# Fitting a minibinder to the edge of Hfq

The surface our binder covers is the exposed edge of a β-sheet, flanked by loops and greasy side chains. It belongs to Hfq, a bacterial RNA-binding protein.

Target sequence: MGKAINLQDMFLNQVRKEGIGVTIYLMNSVQLRGLVRGFDAFTVLLDTPGKPTQLVYKHAVASIVPSRPIGGGRGHDEHPEEHQTEE

The starting minibinder, 94 residues long: SRALRIMVFLSGLVEVLSPALGESEESAAYYIARELAKKAGEEEHVGGIVITLEKVNEEVIRKFFESLVEKYGDKASEEQREEMRRVLEEYLSQ

Co-folded model of the target and the binder:
């Protein structure tokens, strides 16, 4: 089970470490908001305030948007036009 | 944590069932997720599998595992079936 560097995994790990909330947009137009508590190759653990922890299958995910900009090597300032998380 | 235990358990099943079924790990993970969601009482939605972990108790895990063996067990070798049991036993022993 070797694993190449994966930009999505780097993003998930960064929002988890920084405690940055995310909105997960599912393929069926459902939106889930919460904190990423963990993830593996196929799933994301999402901890939603006031709700039980959910296991979200990545297959079902259309996009994941951070609640505020992350500092992933792009500088420290926000990008006002940024509307979607880079992978 | 219990969430992490469940993730490890599911990943272990993917590793066995992918080769047993001749499917990619993504496909095996989908079949496994669908069965778990069903046994946990989640609605099946095209393009959306989300499982509320509080609904995944030991009874659900056991019924889910029995369903996987029933549906896919004869596609697996004896060694693969035994490995599935070891994956389940490891989960239950915690």
């Amino acid at each position: 089970m070797g694993k190449a560097i994966n930009l999505q995994d780097m993003f998930l790990n960064q929002v988890r470490k920084e405690g940055i909330g995310v909105t997960i947009y599912l393929m069926n137009s459902v939106q889930l908001r919460g904190l990423v508590r963990g993830f593996d190759a196929f799933t994301v653990l999402l901890d939603t305030p006031g709700k039980p922890t959910q296991l979200v299958y990545k297959h079902a995910v259309a996009s994941i948007v951070p609640s505020r900009p992350i500092g992933g090597g792009r500088g420290h300032d926000e990008h006002p036009e940024e509307h979607q998380t880079e992978e | 944590s219990r969430a992490l235990r469940i993730m490890v358990f599911l990943s272990g099943l993917v590793e066995v069932l992918s080769p047993a079924l001749g499917e990619s790990e993504e496909s095996a993970a989908y079949y496994i997720a669908r069965e778990l969601a069903k046994k946990a009482g989640e609605e099946e939605h095209v393009g959306g599998i989300v499982i509320t972990l509080e609904k995944v108790n030991e009874e659900v895990i056991r019924k889910f595992f029995e369903s996987l063996v029933e549906k896919y067990g004869d596609k697996a070798s004896e060694e693969q079936r035994e490995e599935m049991r070891r994956v389940l036993e490891e989960y239950l022993s915690q």

All structures and outcomes here are computed predictions, untested at the bench.

The binder lays a short strand alongside Hfq's Thr53 to Tyr57, while two helices reach Hfq's Phe42 and its surroundings. Each round edits the current lead, initially this starting design. Target residues are marked as Hfq's; all others are the binder's.

## Round 1

Q: Met7, on the first helix, rests against Hfq's Phe39, Asp40, Leu45 and Leu55, and Ile49 shares a backbone hydrogen bond with Hfq's Tyr57. Would you estimate that p.Met7Tyr + p.Ile49Phe improves, impairs or maintains binding?

A: It likely impairs it severely. No reliable complex emerges. Either ring could be too bulky for its site.

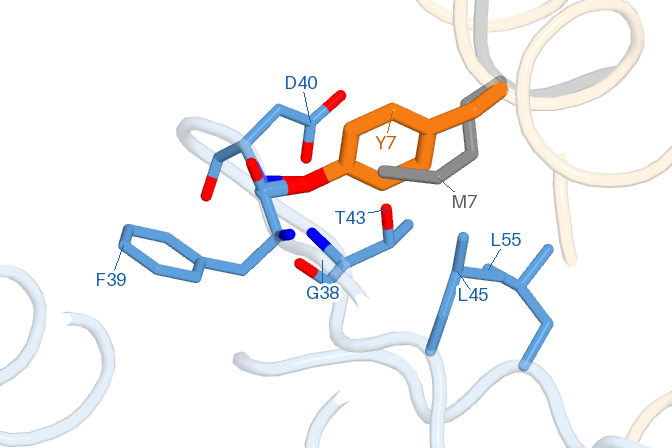
The p.Met7Tyr edit, old side chain gray and new orange, with Hfq residues including Phe39, Leu45 and Leu55 in blue. Here and below, any dashes link polar atoms that lie close in one sampled model; the text follows the consensus of the predictions, so the two can differ.

## Round 2

Q: What is your verdict on p.Met7His alone, in that same patch around Hfq's Phe39: a help, a hindrance or neither?

A: A major predicted hindrance, leaving the binder's placement uncertain. This largely hydrophobic patch probably suits flexible methionine better than a rigid, polar ring.

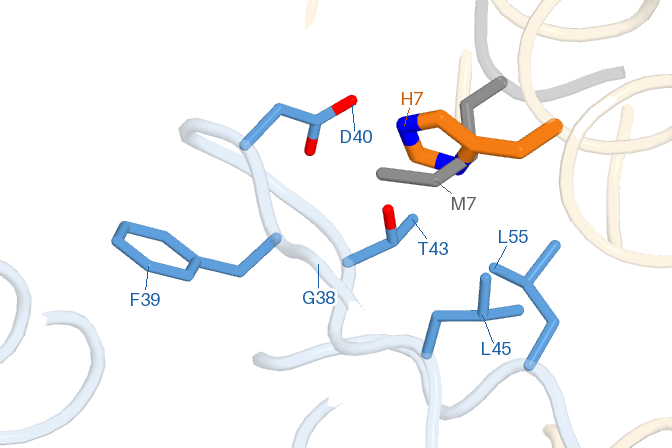
The p.Met7His edit among Hfq's Phe39, Asp40, Leu45 and Leu55.

## Round 3

Q: Loop residue Val46 grazes Hfq's Asn28, and strand residue Ile51 pairs backbones with Hfq's Leu55. Does p.Val46Leu + p.Ile51Tyr bring stronger binding?

A: No, predicted binding weakens. Leu46 reaches Hfq's Val30, and Tyr51 keeps the pairing while meeting Hfq's Tyr57. However, Met7 and Leu53 lose Hfq's Leu55, suggesting that the larger side chains shift the existing fit.

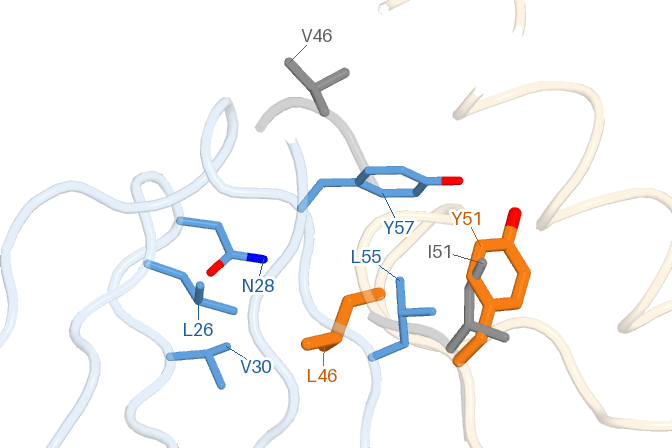
The p.Val46Leu + p.Ile51Tyr edits with Hfq's Asn28, Val30, Leu55 and Tyr57.

## Round 4

Q: Ala3, on the first helix, touches Hfq's Leu45, while Ile51 pairs with Hfq's Leu55. Should p.Ala3Leu + p.Ile51Leu improve, impair or maintain binding?

A: It likely impairs it greatly, with no trustworthy docking. Position 3 may lack room, or the strand may miss isoleucine, whose branching near the backbone favors extended conformations.

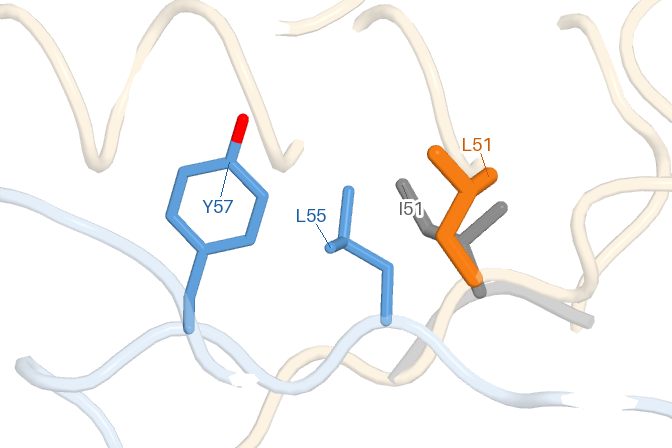
The p.Ile51Leu edit beside Hfq's Leu55 and Tyr57.

## Round 5

Q: Ala29, on the second helix, leans on Hfq's Phe42. Is p.Ala29Met + p.Ile51Val, which also trims the strand residue opposite Hfq's Leu55, a help, a hindrance or neither?

A: A predicted hindrance. The binder finds no dependable position. Valine suits strands, so crowding at 29 or lost bulk at 51 seems more plausible than a disrupted strand.

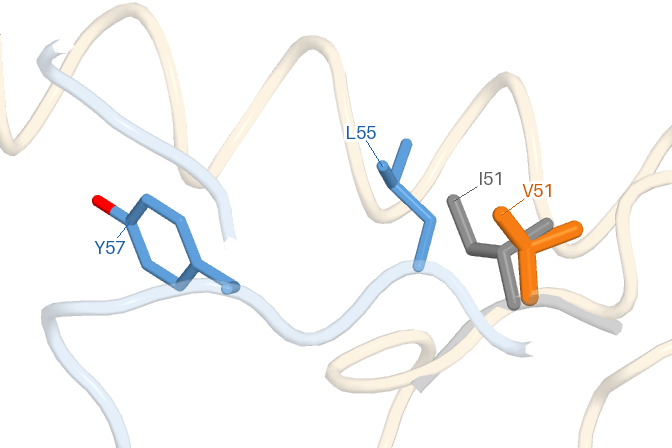
The p.Ile51Val edit beside Hfq's Leu55 and Tyr57.

## Round 6

Q: Glu25, on the second helix, also touches Hfq's Phe42, and Ile51 still pairs with Hfq's Leu55. Does p.Glu25Gln + p.Ile51Tyr strengthen binding?

A: No, modelled binding weakens, and the arrangement is uncertain. Tyr51 has now featured in two setbacks, though never alone, so the lost charge could matter too.

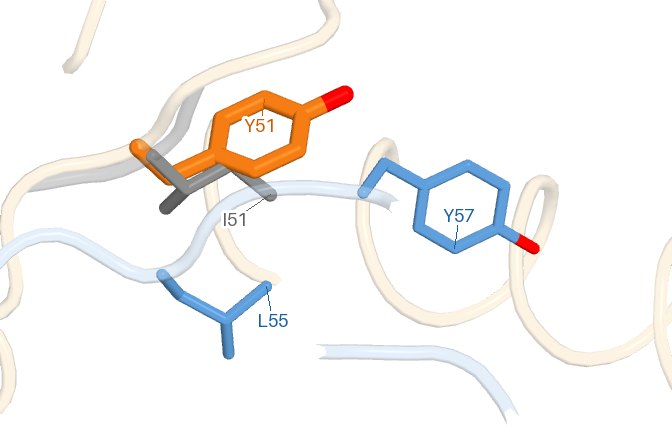
The p.Ile51Tyr edit beside Hfq's Leu55 and Tyr57.

## Round 7

Q: Neighboring Glu26 only brushes Hfq's Phe42. Do you expect p.Glu26Ile to improve, impair or maintain binding?

A: It likely impairs it sharply, leaving no convincing complex. So faint a contact doesn't explain this; perhaps glutamate supports the helix better.

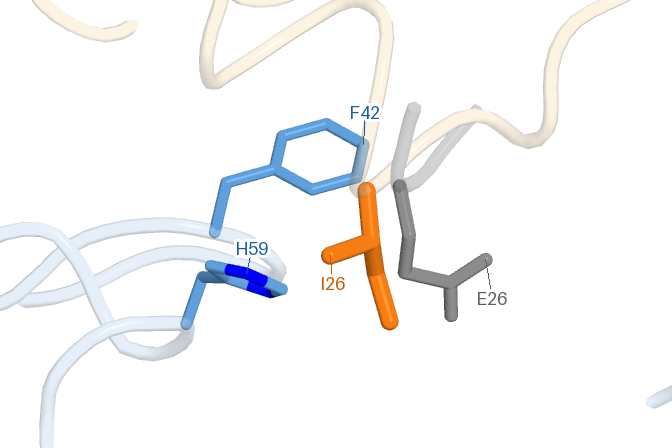
The p.Glu26Ile edit near Hfq's Phe42 and His59.

## Round 8

Q: Leu10, on the first helix, grazes Hfq's Leu55, and loop residue Gly47 skims Hfq's Met27, Asn28 and Ala60. Your verdict on p.Leu10Ala + p.Gly47Phe: help, hindrance or neither?

A: A large predicted hindrance, with no settled placement. Shrinking Leu10 may leave a cavity, or the loop may need glycine's flexibility.

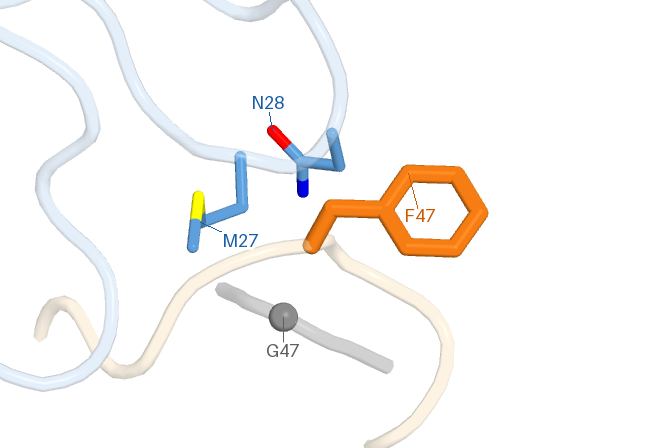
The p.Gly47Phe edit near Hfq's Met27 and Asn28, with the variant overlaid on the earlier design's pose.

## Round 9

Q: Flanking the strand, Ile49 pairs with Hfq's Tyr57, while Leu53 pairs with Hfq's Thr53 and touches Hfq's Leu55. Does p.Ile49Phe + p.Leu53Gly tighten binding?

A: No, computed binding weakens, and the contacts cannot be read reliably. Glycine may loosen one end of the strand, or phenylalanine may crowd the other.

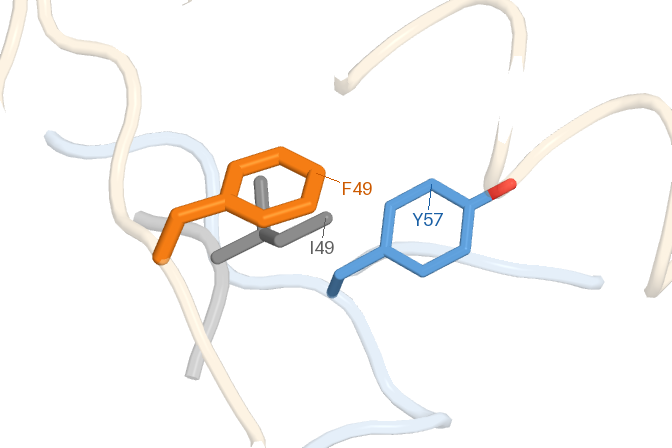
The p.Ile49Phe edit beside Hfq's Tyr57.

## Round 10

Q: Ser11, on the first helix, has no steady partner. Strand residue Val50 sits against Hfq's Leu32, Gln54 and Val56, while Thr52 and Glu54 touch Hfq's Pro52. Will p.Ser11Tyr + p.Val50Met + p.Thr52Ser + p.Glu54Tyr improve, impair or maintain binding?

A: It likely impairs it badly, and no clear pose remains. Losing strand-friendly valine and threonine could be responsible, but four simultaneous edits obscure the cause.

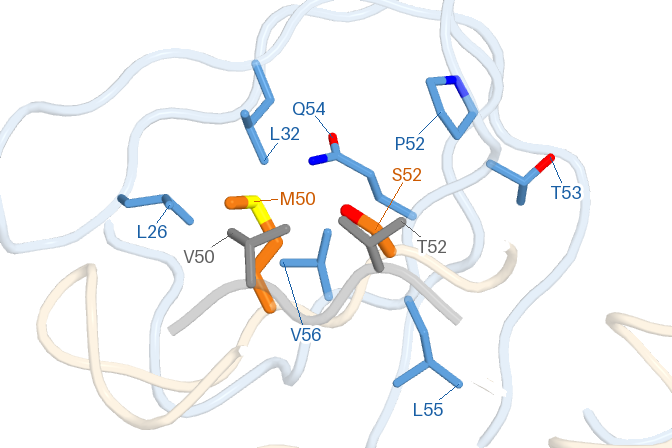
The p.Val50Met + p.Thr52Ser edits with Hfq's Leu32, Pro52, Gln54 and Val56.

## Round 11

Q: Val14, on the first helix, touches Hfq's Phe42, and Val46 grazes Hfq's Asn28. Is p.Val14Ile + p.Val46Glu a help, a hindrance or neither?

A: A predicted hindrance, with doubtful docking. One possibility is that charged glutamate pays a price for shedding water near the interface.

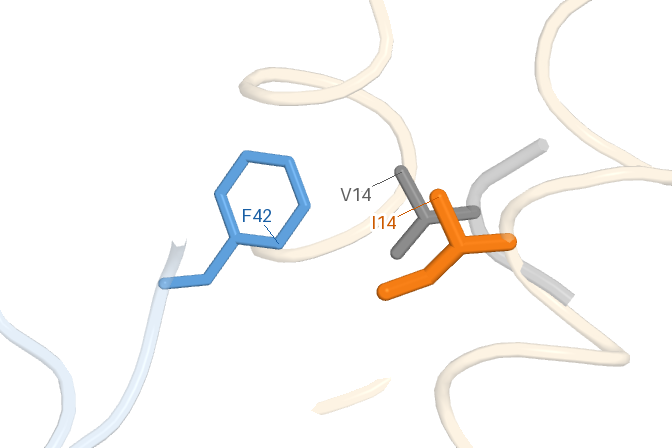
The p.Val14Ile edit beside Hfq's Phe42.

## Round 12

Q: Ala29 rests on Hfq's Phe42, and Leu53 on Hfq's Thr53 and Leu55. Does p.Ala29Ser + p.Leu53Val bring stronger binding?

A: Yes, stronger binding is predicted, and this becomes the current lead. Ser29 keeps Hfq's Phe42, and both it and Ile49 now press against Hfq's Tyr57. Val53 retains its backbone bond but releases Hfq's Leu55. The binder may settle better around the tyrosine, though neither edit can claim that alone.

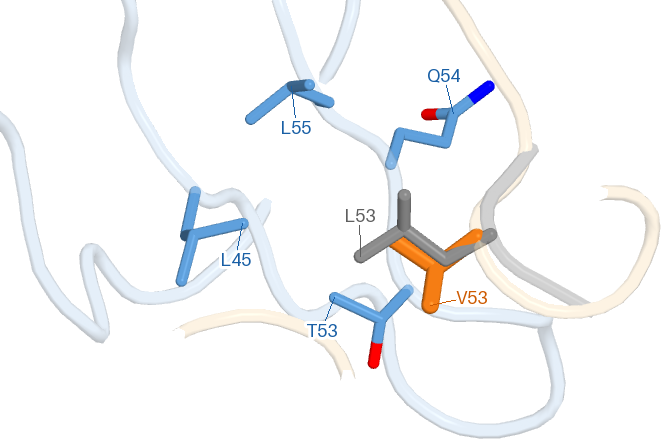
The p.Leu53Val edit near Hfq's Leu45, Thr53 and Leu55.

## Round 13

Q: Ile49 now both hydrogen-bonds to Hfq's Tyr57 and leans against it. Would you estimate that p.Ile49Gly improves, impairs or maintains binding?

A: It likely improves it greatly, and Gly49 joins the current lead. The backbone bond survives, Tyr30 gains Hfq's His59, and Val46 settles onto Hfq's Met27 and Asn28, although Val50 loses Hfq's Val56. Removing the side chain probably lets the loop and second helix draw closer to the target.

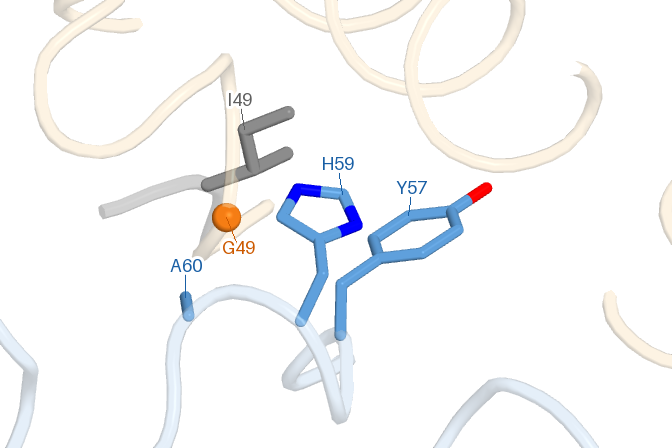
The p.Ile49Gly edit near Hfq's Tyr57, His59 and Ala60.

## Round 14

Q: Ser11 now skims Hfq's Asp40, and Gly49 pairs with Hfq's Tyr57. Your verdict on p.Ser11Glu + p.Gly49Pro: help, hindrance or neither?

A: A severe predicted hindrance. Glu11 puts a negative charge beside Hfq's negative Asp40. Pro49 touches the tyrosine but loses the backbone bond, presumably because proline has no amide hydrogen to donate. Either could hurt.

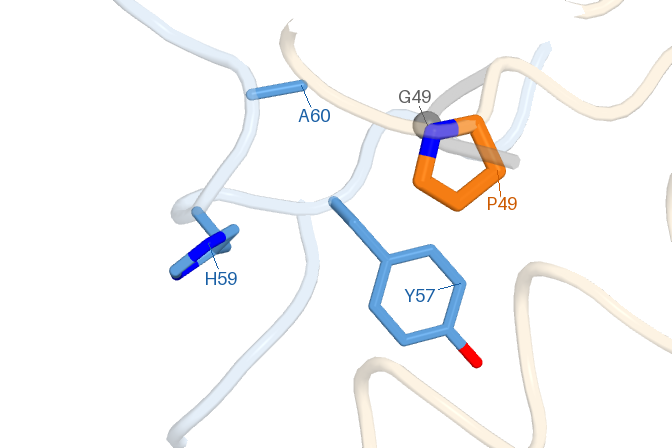
The p.Gly49Pro edit near Hfq's Tyr57, His59 and Ala60.

## Round 15

Q: Thr52, on the strand, touches Hfq's Pro52. Does p.Thr52Leu strengthen binding?

A: No; predicted binding roughly matches the current lead, which keeps threonine. Leu52 switches to Hfq's Gln54 and Val50 regains Hfq's Val56, while Met7 and Val46 shed contacts. The trades appear to cancel.

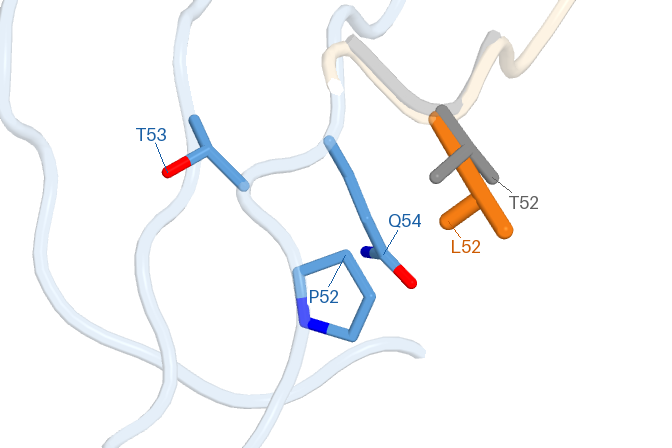
The p.Thr52Leu edit beside Hfq's Pro52, Thr53 and Gln54.

## Round 16

Q: Glu25 lies against Hfq's Phe42, and Gly49 pairs with Hfq's Tyr57. Should p.Glu25Lys + p.Gly49Phe improve, impair or maintain binding?

A: It likely impairs it heavily. Both interactions persist, and Phe49 reaches Hfq's Asn28 and Ala60, but Val46 loses those residues and Hfq's Met27. The ring seems to displace the loop, though the charge reversal may contribute.

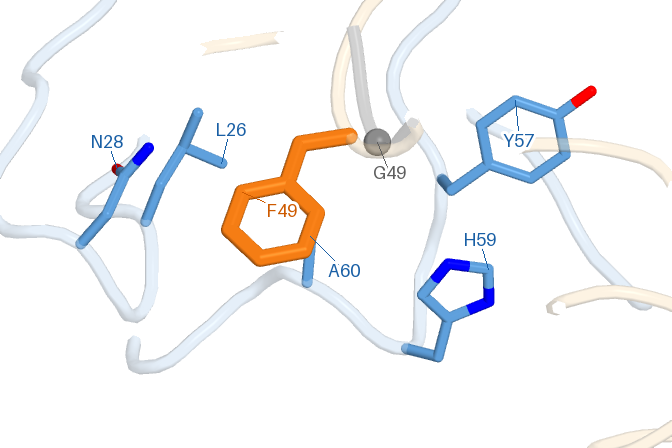
The p.Gly49Phe edit among Hfq's Asn28, Tyr57 and Ala60.

## Round 17

Q: Met7 occupies the patch around Hfq's Phe39, Gly48 brushes Hfq's Tyr57, Ile51 pairs with Hfq's Leu55, and Thr52 touches Hfq's Pro52. Is p.Met7His + p.Gly48Asp + p.Ile51Leu + p.Thr52Leu a help, a hindrance or neither?

A: A major predicted hindrance, with no credible complex. His7 is the natural suspect after round 2, but the other edits aren't cleared.

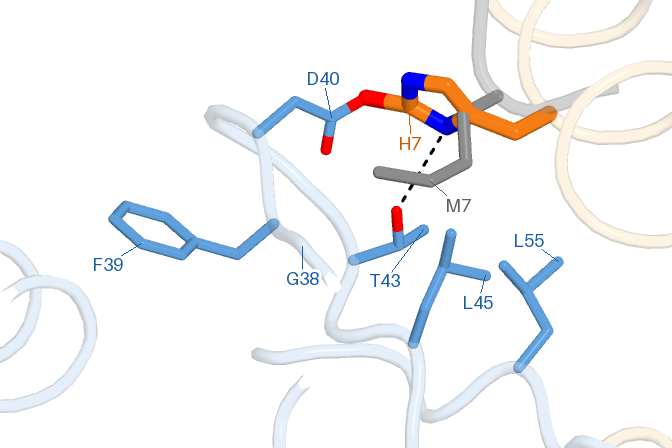
The p.Met7His edit with Hfq's Phe39, Asp40, Leu45 and Leu55.

## Round 18

Q: Ala3 touches Hfq's Leu45, and Leu10 grazes Hfq's Leu55 and Tyr57. Does p.Ala3Thr + p.Leu10Ile tighten binding?

A: No, modelled binding weakens dramatically. Thr3 adds Hfq's Leu55 and Ile10 engages Hfq's Tyr57, but Leu4 and Met7 lose Hfq's Leu45. Both newcomers branch near the backbone, which may strain or shift the helix.

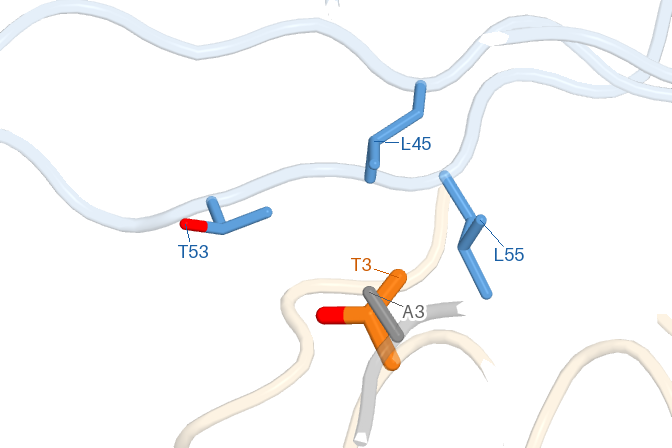
The p.Ala3Thr edit near Hfq's Leu45, Thr53 and Leu55.

## Round 19

Q: On the first helix, Leu4 touches Hfq's Leu45, Val14 meets Hfq's Phe42, and Glu15 lacks a steady partner. Val46 covers Hfq's Met27, Asn28 and Ala60. Will p.Leu4Phe + p.Val14Ile + p.Glu15Arg + p.Val46Ala improve, impair or maintain binding?

A: It likely improves it, and all four edits are kept. Phe4 reaches Hfq's Thr85; Ser11, Ile14 and Arg15 gather on Hfq's Phe42; and Leu10 engages Hfq's Leu55 and Tyr57. Ala46 merely brushes Hfq's Asn28. A better-seated helix may outweigh the looser loop, though no edit's share is isolated.

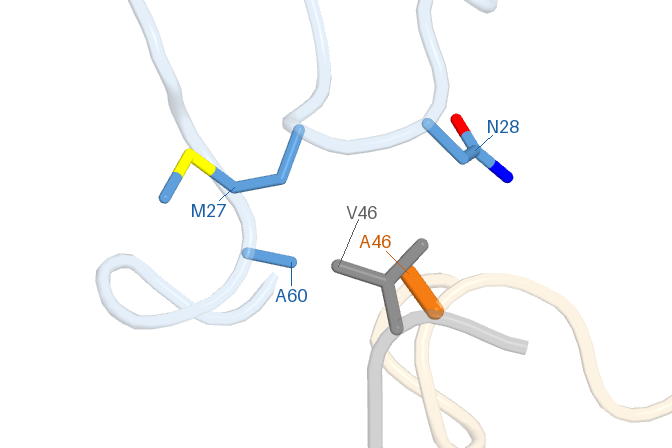
The p.Val46Ala edit near Hfq's Met27, Asn28 and Ala60.

## What Hfq wants from a binder

The best design comes from round 19 and is predicted to bind far better than the start, with a confidently modelled interface. It carries p.Leu4Phe + p.Val14Ile + p.Glu15Arg + p.Ala29Ser + p.Val46Ala + p.Ile49Gly + p.Leu53Val.

Final sequence: SRAFRIMVFLSGLIRVLSPALGESEESASYYIARELAKKAGEEEHAGGGVITVEKVNEEVIRKFFESLVEKYGDKASEEQREEMRRVLEEYLSQ

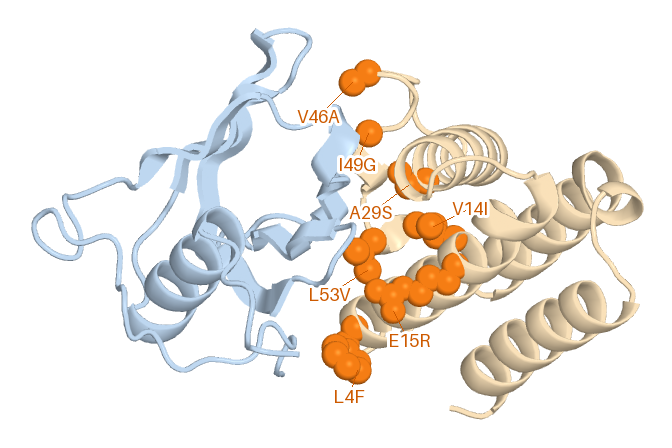
The final complex, with Hfq pale blue, the binder pale orange and side chains that differ from the start as orange spheres.

The predictions favor backbone pairing along the sheet edge, from Gly49, Ile51 and Val53 to Hfq's Tyr57, Leu55 and Thr53. Glycine at 49 is the clearest single gain. Branched, hydrophobic residues seem to suit the strand, with Val50 covering Hfq's Leu26, Leu32 and Val56.

They also favor a first helix with small Ala3 on Hfq's Leu45, flexible Met7 by Hfq's Phe39, Leu10 across Hfq's Leu55 and Tyr57, and Ile14 and Arg15 around Hfq's Phe42. On the second helix, Glu26 and Tyr30 meet Hfq's His59, to which small, polar Ser29 hydrogen-bonds.

The predictions disfavor histidine at 7 and isoleucine at 26. Less certainly, since these edits came in combinations, they argue against phenylalanine or proline at 49, enlarging Ala3, replacing Ile51, and placing a negative charge beside Hfq's Asp40.